# Mutational analysis of a nanobody interface with a DUF306 domain protein

The starting design was a 126-residue nanobody, modelled against a patch of loops and strands on a DUF306 domain-containing protein from Flavobacteriales. All structures and changes in binding described here came from computation, not experiment.

Target sequence: MKTKYIILIVLFTGLMLSCGSTKTAINPDDKFLGDWSLIAQSTPQGDVPITMTITKNKVGGFAGSLSSMMGDFAMRNLILKAGVISCDFDVQGAIFEFKGVFSNDEFKGETLGPGQSYITNGKRKVD

Starting nanobody: QVQLVESGGGLVQAGGSLRLSCAASGNILSSYLMGWYRQTPGSQRELVATIQVKGGRFAGNTNYVDSVKGRFTISGDNAKNTVYLQMSSLKPEDTAVYYCNLLEVNPSTGKMDAYWGQGTQVTVSS

Predicted complex (target, then binder):
């Protein structure tokens, strides 16, 4: 009599915990969150070190920024899907584009203005 | 066309101070950034300090390389179109040729053009 009730309580409690405990789906591109050390090559200022930061906003989308001694730029119209990133950003009213591809902890991309492009490559930032 | 004229370099003892000046001649309405780079023989130019230019005025953000933070200050004089680098607590490793730089960004096309001064020598003796 008592043993049957104990078994039922344990099974019921186990089912309640299993049913109640899961699951926000994890976006497979969440692995690209964090800081990335990039270099924009051969700009009019020479090679420019850039920190790319990718974050998650409160509605589950991606947000990001490009930061350097030349300025801090929020990524606008950011798309990150299947390891491919694209955005644009404003420099003094001019629209520049940024795009590239992640491969593990490496990044290969471009920073684009009208008639100008700069290879922009790098790696996930390590301290 | 913009021309940059630097002055204020020289020889100074460690712990001393210098002020570099860079006067921009011409129209700087399309200018985005002015700043200072430095270079030692056999190395690439290193960006030292920057100041934003908006609408032909020195305003907005400044940036510094970590090795000079707290020792160097970049500032601008809007009336003279002149950028200053106040260097304090100078060390022998600050010895370099210092170059003034101006970056233009055309707001309609996004075209970037850079202008450089001729350089001024700073030598810090121990």
């Amino acid at each position: 009599m008592k043993t049957k009730y104990i078994i039922l309580i344990v099974l019921f409690t186990g089912l309640m915990l299993s049913c109640g405990s899961t699951k926000t789906a994890i976006n497979p591109d969440d692995k690209f969150l964090g800081d990335w050390s990039l270099i924009a090559q051969s700009t009019p200022q020479g090679d420019v070190p850039i920190t790319m930061t990718i974050t998650k906003n409160k509605v589950g989308g991606f947000a990001g920024s490009l930061s350097s001694m030349m300025g801090d730029f929020a990524m606008r119209n950011l798309i990150l899907k299947a390891g491919v990133i694209s955005c644009d950003f404003d420099v003094q009213g001019a629209i520049f584009e940024f795009k590239g591809v992640f491969s593990n902890d490496e990044f290969k991309g471009e920073t684009l203005g009208p008639g100008q492009s700069y290879i922009t490559n790098g790696k996930r930032k390590v301290d | 066309q913009v021309q940059l004229v630097e002055s204020g370099g020289g020889l100074v003892q460690a712990g001393g101070s210098l002020r570099l000046s860079c006067a921009a001649s011409g129209n700087i309405l399309s200018s985005y950034l002015m700043g200072w780079y430095r270079q030692t023989p056999g190395s690439q130019r290193e960006l030292v300090a920057t100041i934003q230019v908006k609408g032909g005025r020195f305003a907005g953000n400044t940036n510094y390389v970590d090795s000079v933070k707290g020792r160097f200050t970049i500032s601008g004089d809007n009336a003279k179109n002149t950028v200053y680098l106040q260097m304090s607590s100078l060390k022998p490793e600050d010895t370099a040729v210092y170059y003034c730089n101006l970056l233009e960004v055309n707001p309609s096309t996004g075209k970037m053009d850079a202008y450089w001064g001729q350089g001024t020598q700073v030598t810090v003796s121990s």

Residues are numbered sequentially along each chain, without an antibody numbering scheme. In CDR1, Tyr32 and Leu33 met target Met70, while the Ser30 backbone hydrogen-bonded to target Gln92. Thr50 of CDR2 and framework Leu47 and Asn63 surrounded target Met69. Framework Tyr37 and CDR3 Asn101 hydrogen-bonded to target Gln45. Further along CDR3, Val105 engaged target Val91 and Gln92, and Met112 lay against target Pro44, Phe96 and Tyr118. This design was the first reference, the best design so far, on which new variants were built and judged.

## 1. Y32N/L103I

The double mutant Y32N/L103I was predicted to bind much more weakly. Binder Tyr32 had hydrogen-bonded to the target's Met70 backbone and contacted its Phe73, Val91 and Gln92, while binder Leu103 had rested on target Gln45. The variant could not be placed reliably, and the effects of the two mutations could not be separated.

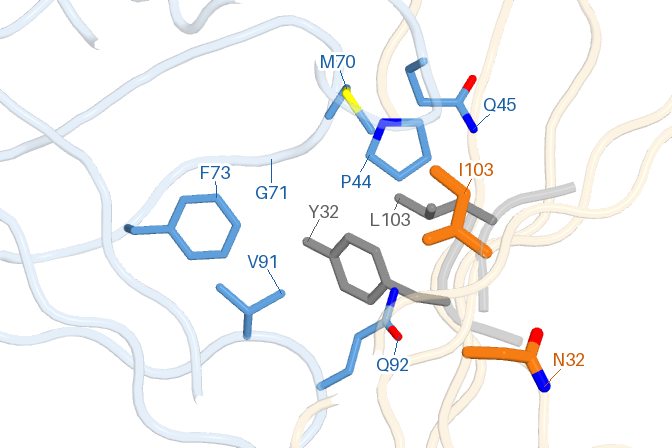
Y32N/L103I near target Gln45, Met70, Phe73, Val91 and Gln92, with old side chains gray, new ones orange and target residues blue. Throughout, dashed lines are the polar contacts of just the one model drawn; the text counts only contacts that most of the models share.

## 2. V105T

V105T, in CDR3, was predicted to impair binding severely. The valine had contacted target Val91 and made a backbone hydrogen bond to target Gln92; with threonine, no dependable pose emerged. The two side chains have nearly the same shape, which suggested that a hydroxyl was poorly tolerated at this hydrophobic contact.

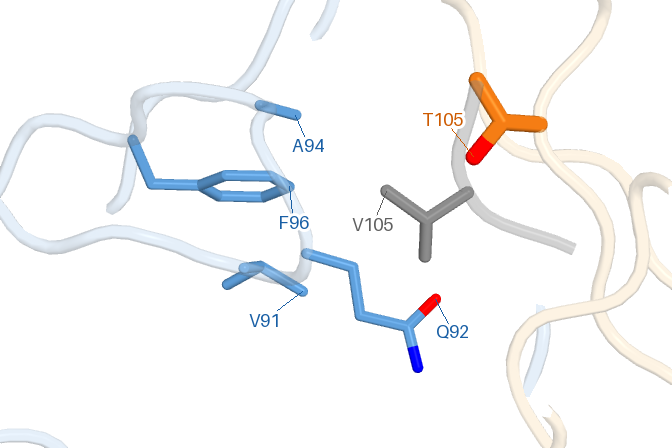
V105T beside target Val91, Gln92, Ala94 and Phe96.

## 3. L103Y

With L103Y, the nanobody was expected to be a far weaker binder. The CDR3 leucine had lain against target Gln45. A larger, rigid ring may not have fitted there, although the variant's placement was too uncertain to show this.

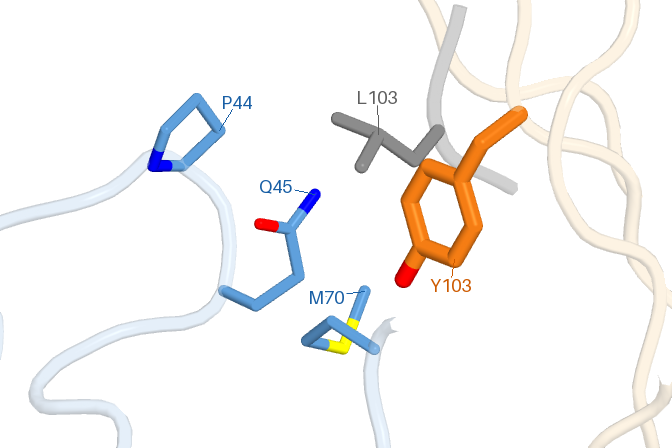
L103Y with target Pro44, Gln45 and Met70.

## 4. M112Q

The CDR3 mutation M112Q was predicted to be strongly deleterious. Methionine had occupied the nonpolar surface formed by target Pro44, Phe96 and Tyr118, and the variant gave no convincing complex. Glutamine has a similar length, but burying its amide there would probably cost hydration without supplying replacement hydrogen bonds.

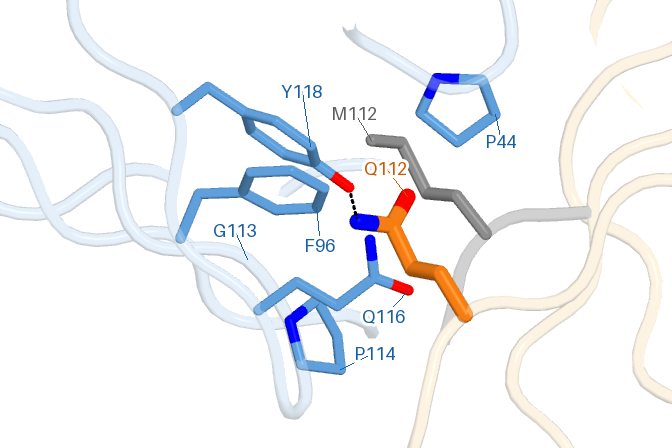
M112Q among target Pro44, Phe96 and Tyr118.

## 5. G110M/M112F

The modelled interface deteriorated with G110M/M112F. Binder Met110 contacted target Pro114 in place of glycine's backbone hydrogen bond to target Gln116. Binder Phe112 bonded to Gln116 through its own backbone and met target Val91 and Phe96, but left Pro44 and Tyr118. Binder Ser30 and Val105 both lost their hydrogen bonds to target Gln92, suggesting that the added bulk displaced neighbouring loop segments.

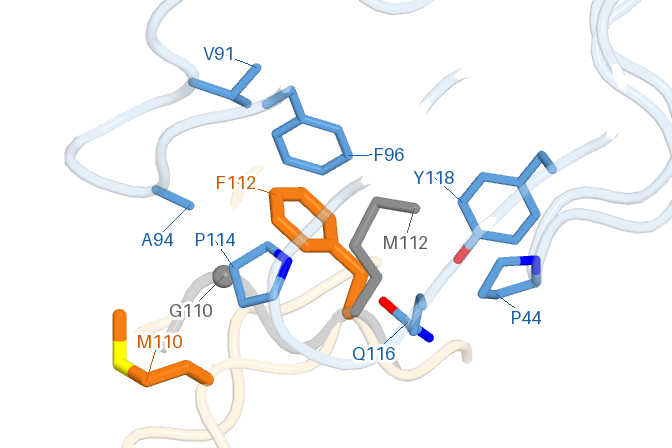
G110M/M112F near target Val91, Phe96, Pro114 and Gln116.

## 6. T50N

T50N, in CDR2, was predicted to improve binding and became the reference. Like threonine, asparagine hydrogen-bonded to the backbone of target Met69. Its longer side chain may have offered better geometry, but the contact itself was the same and did not explain the gain.

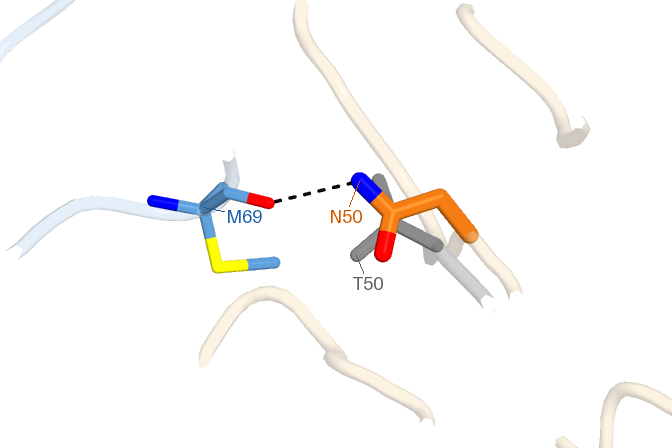
T50N beside target Met69.

## 7. V53K/M112F

Added to the T50N reference, V53K/M112F was predicted to weaken binding greatly. In CDR2, Lys53 made a backbone hydrogen bond to target Gln92, which valine had only grazed, and binder Phe112 added target Met70 and Val91 to methionine's partners. However, binder Ser30 lost its bond to Gln92, a change that may have outweighed the new contacts.

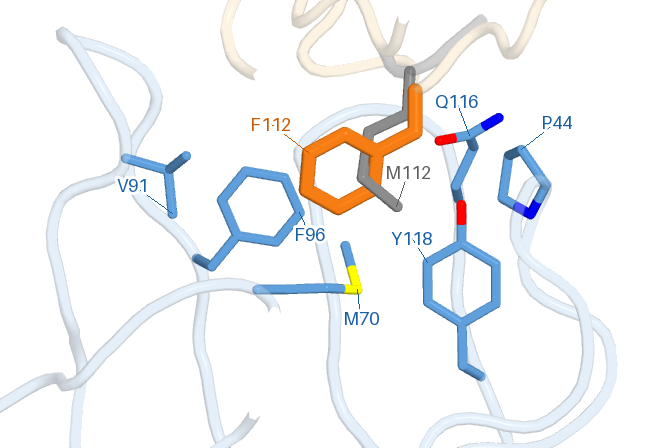
M112F in this double mutant, with target Pro44, Met70, Val91, Phe96 and Tyr118.

## 8. M112F

M112F alone was predicted to be deleterious. The ring gained target Met70 and Val91 but lost Tyr118, and the residue's backbone bonded to target Gln116. As in variant 5, binder Ser30 and Val105 gave up their hydrogen bonds to target Gln92. In this background, phenylalanine appeared to be accommodated at the expense of that anchor.

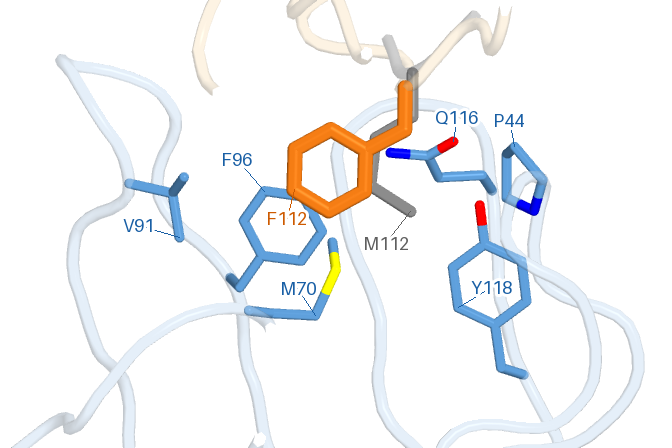
M112F with target Pro44, Met70, Val91, Phe96, Gln116 and Tyr118.

## 9. Y32S

The Y32S variant was expected to be a much weaker binder. In the reference, this CDR1 tyrosine bridged the target's Met70 backbone and its Val91 and Gln92. Serine retains a hydroxyl but was probably too short to span that distance, and no reliable binding mode was found.

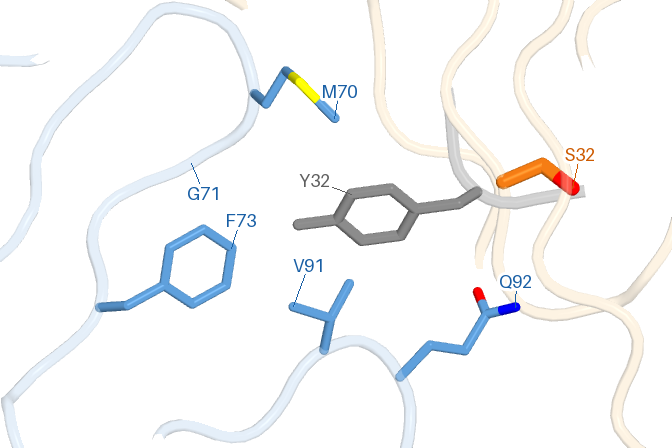
Y32S laid onto the earlier design's pose, near target Met70, Phe73, Val91 and Gln92.

## 10. V53K/G110Y

V53K/G110Y was predicted to impair binding sharply. Binder Val53 had lain at the fringe of target Gln92, and binder Gly110 now only skirted target Ala94, Phe96 and Pro114. The variant's pose was uncertain. Tyrosine may have crowded CDR3 or restricted its backbone, though its effect was not isolated.

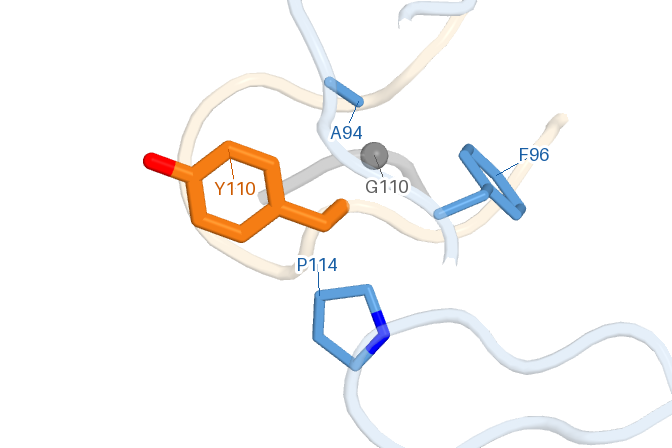
G110Y near target Ala94, Phe96 and Pro114.

## 11. S30Y/V53K

The S30Y/V53K variant was predicted to bind more tightly, and both mutations joined T50N in the reference. Binder Tyr30 kept serine's backbone hydrogen bond to target Gln92, while binder Lys53, like valine, made only marginal contact with that residue. These contacts did not account for the improvement, and neither mutation was tested alone.

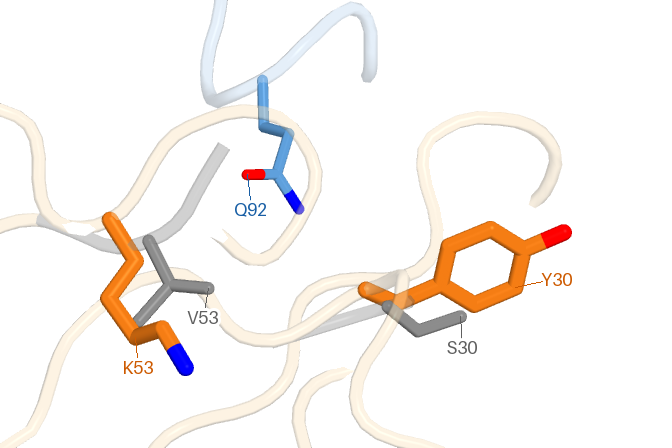
S30Y/V53K around target Gln92.

## 12. S31H/N50V

The modelled interface deteriorated markedly with S31H/N50V. Binder position 31, in CDR1, remained at the edge of target Gln92, whereas binder Val50 could not reproduce asparagine's hydrogen bond to the target's Met69 backbone. That loss was the likelier cause, although histidine could also have contributed.

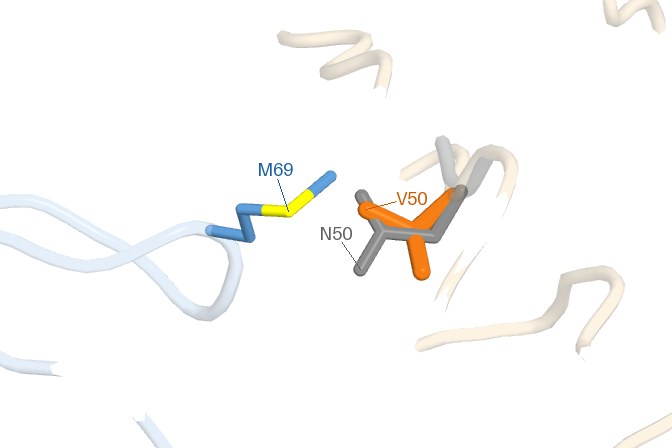
N50V beside target Met69.

## 13. G110L

G110L was predicted to be highly deleterious. Leucine pressed against target Ala94 and Pro114, which glycine had scarcely reached. Meanwhile, target Gln92 lost its hydrogen bonds to binder Tyr30 and Val105 and engaged binder Lys53 and Lys54 instead. Bulk at this CDR3 position apparently gained local packing by shifting the wider interface.

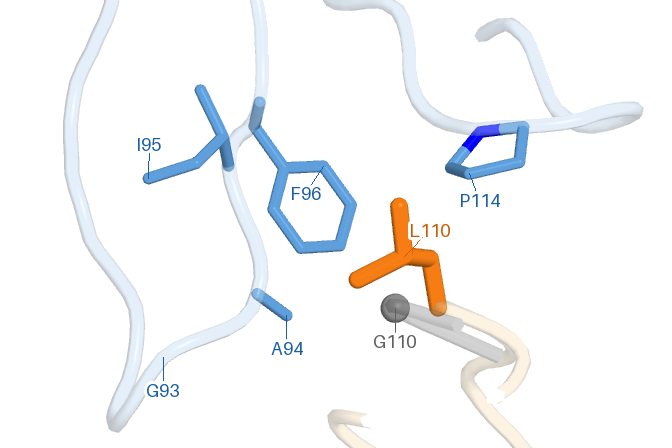
G110L against target Ala94, Phe96 and Pro114.

## 14. N50R

With N50R, the nanobody was predicted to bind far more weakly. Arginine preserved the hydrogen bond to the target's Met69 backbone and added packing against that residue, but binder Asn63 lost the bond it made to the same backbone in the reference. The long, charged side chain may have disrupted a compact polar arrangement.

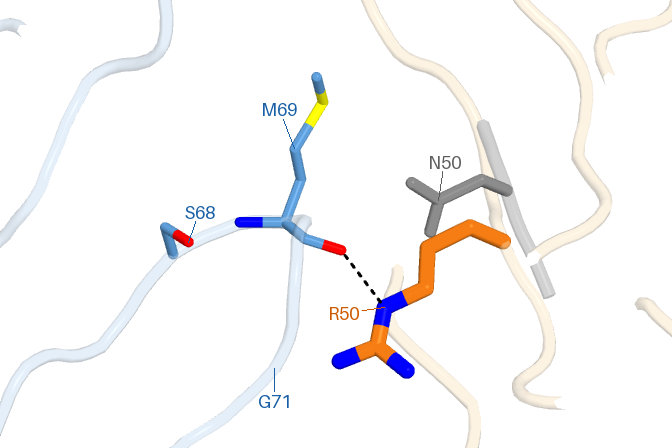
N50R with target Ser68, Met69 and Gly71.

## 15. Y32F

Y32F was predicted to impair binding. Phenylalanine still contacted target Val91 and Gln92 but lost both the hydrogen bond and the packing with target Met70. The penalty was smaller than for Y32S, consistent with contributions from both the ring and the hydroxyl of tyrosine.

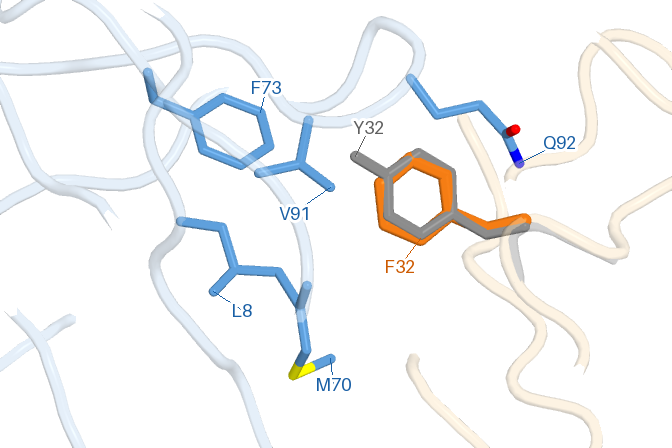
Y32F, with the old binder laid onto the new pose, near target Met70, Phe73, Val91 and Gln92.

## 16. P107M

P107M, in CDR3, was expected to give a much weaker binder. Proline had brushed target Gln92, Gly93 and Ala94. Methionine settled against Gln92, which again exchanged its bonds to binder Tyr30 and Val105 for contacts with Lys53 and Lys54. Proline's rigidity may have helped hold the loop in position.

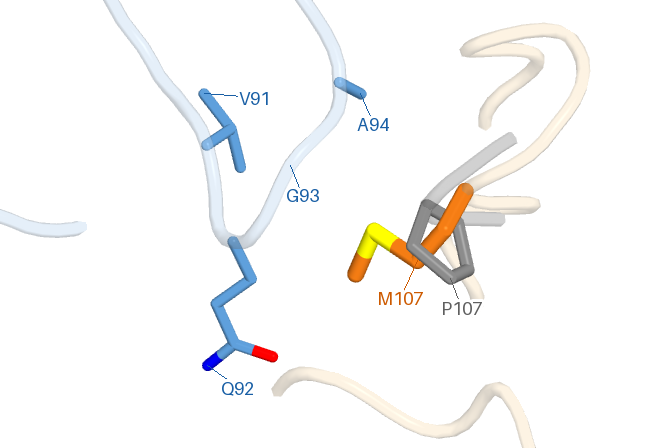
P107M near target Val91, Gln92, Gly93 and Ala94.

## 17. T109S

T109S was predicted to be neutral and was not retained. Both residues made only glancing contact with target Pro114, so the methyl group at this CDR3 position probably contributed little.

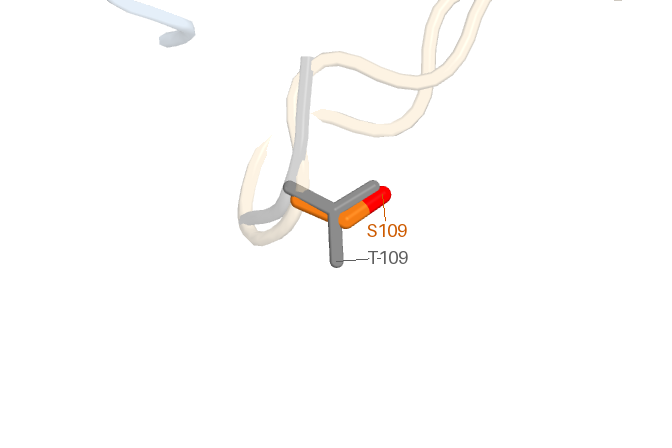
T109S, with no target residue close enough to be drawn.

## 18. M112F

On the S30Y/T50N/V53K reference, M112F was predicted to be beneficial and was kept. Phenylalanine retained target Pro44, Phe96 and Tyr118 and added Met70, while binder Pro107 closed against target Gly93 and Ala94. This time the hydrogen bonds to target Gln92 survived. The sequence differed from variant 7 only by S30Y, suggesting that binder Tyr30 allowed the ring to be accommodated, although the mechanism was unclear.

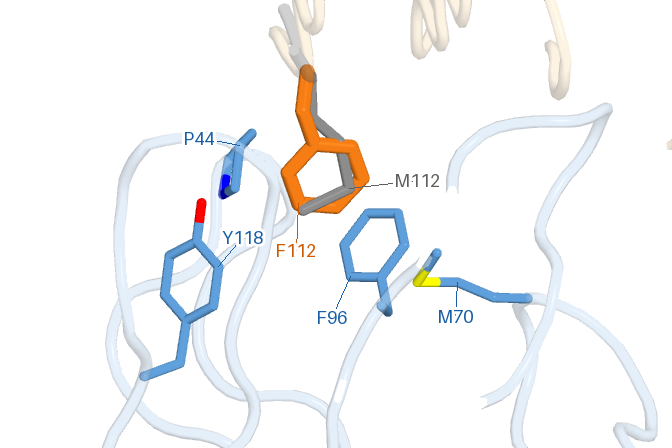
M112F among target Pro44, Met70, Phe96 and Tyr118.

## The final design and the preferences of the target

The best design was variant 18, carrying S30Y/T50N/V53K/M112F. It was predicted to bind much more tightly than the starting nanobody, and its interface was modelled with confidence.

Final nanobody: QVQLVESGGGLVQAGGSLRLSCAASGNILYSYLMGWYRQTPGSQRELVANIQKKGGRFAGNTNYVDSVKGRFTISGDNAKNTVYLQMSSLKPEDTAVYYCNLLEVNPSTGKFDAYWGQGTQVTVSS

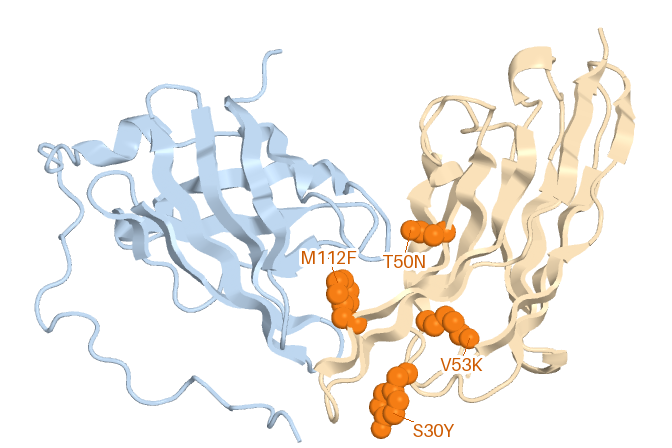
The final complex, with the target pale blue, the binder pale orange and the S30Y/T50N/V53K/M112F side chains as orange spheres.

The predictions favored a binder that covered the target's hydrophobic surface while preserving its polar anchors. The target's Met69 and Met70 backbone was best served by compact amides at binder positions 50 and 63 and a tyrosine at 32, with binder Leu47 and Leu33 against the two methionines. Target Gln45 was held by hydrogen bonds from binder Tyr37 and Asn101, with Leu103 alongside. Target Gln92 was held by the backbones of binder residues 30 and 105, and every variant seen to lose either bond was predicted to bind more weakly.

Binder position 112 called for a large nonpolar side chain against target Pro44, Phe96 and Tyr118, with phenylalanine surpassing methionine only in the design carrying both Tyr30 and Lys53. Elsewhere in CDR3, the models preferred valine at 105, proline at 107 and glycine at 110. They disfavored polar replacements at 105 and 112, bulky ones at 103 and 110, valine or arginine at 50, and removal of the ring or hydroxyl at 32. Added packing was predicted to help only when the existing hydrogen bonds remained intact.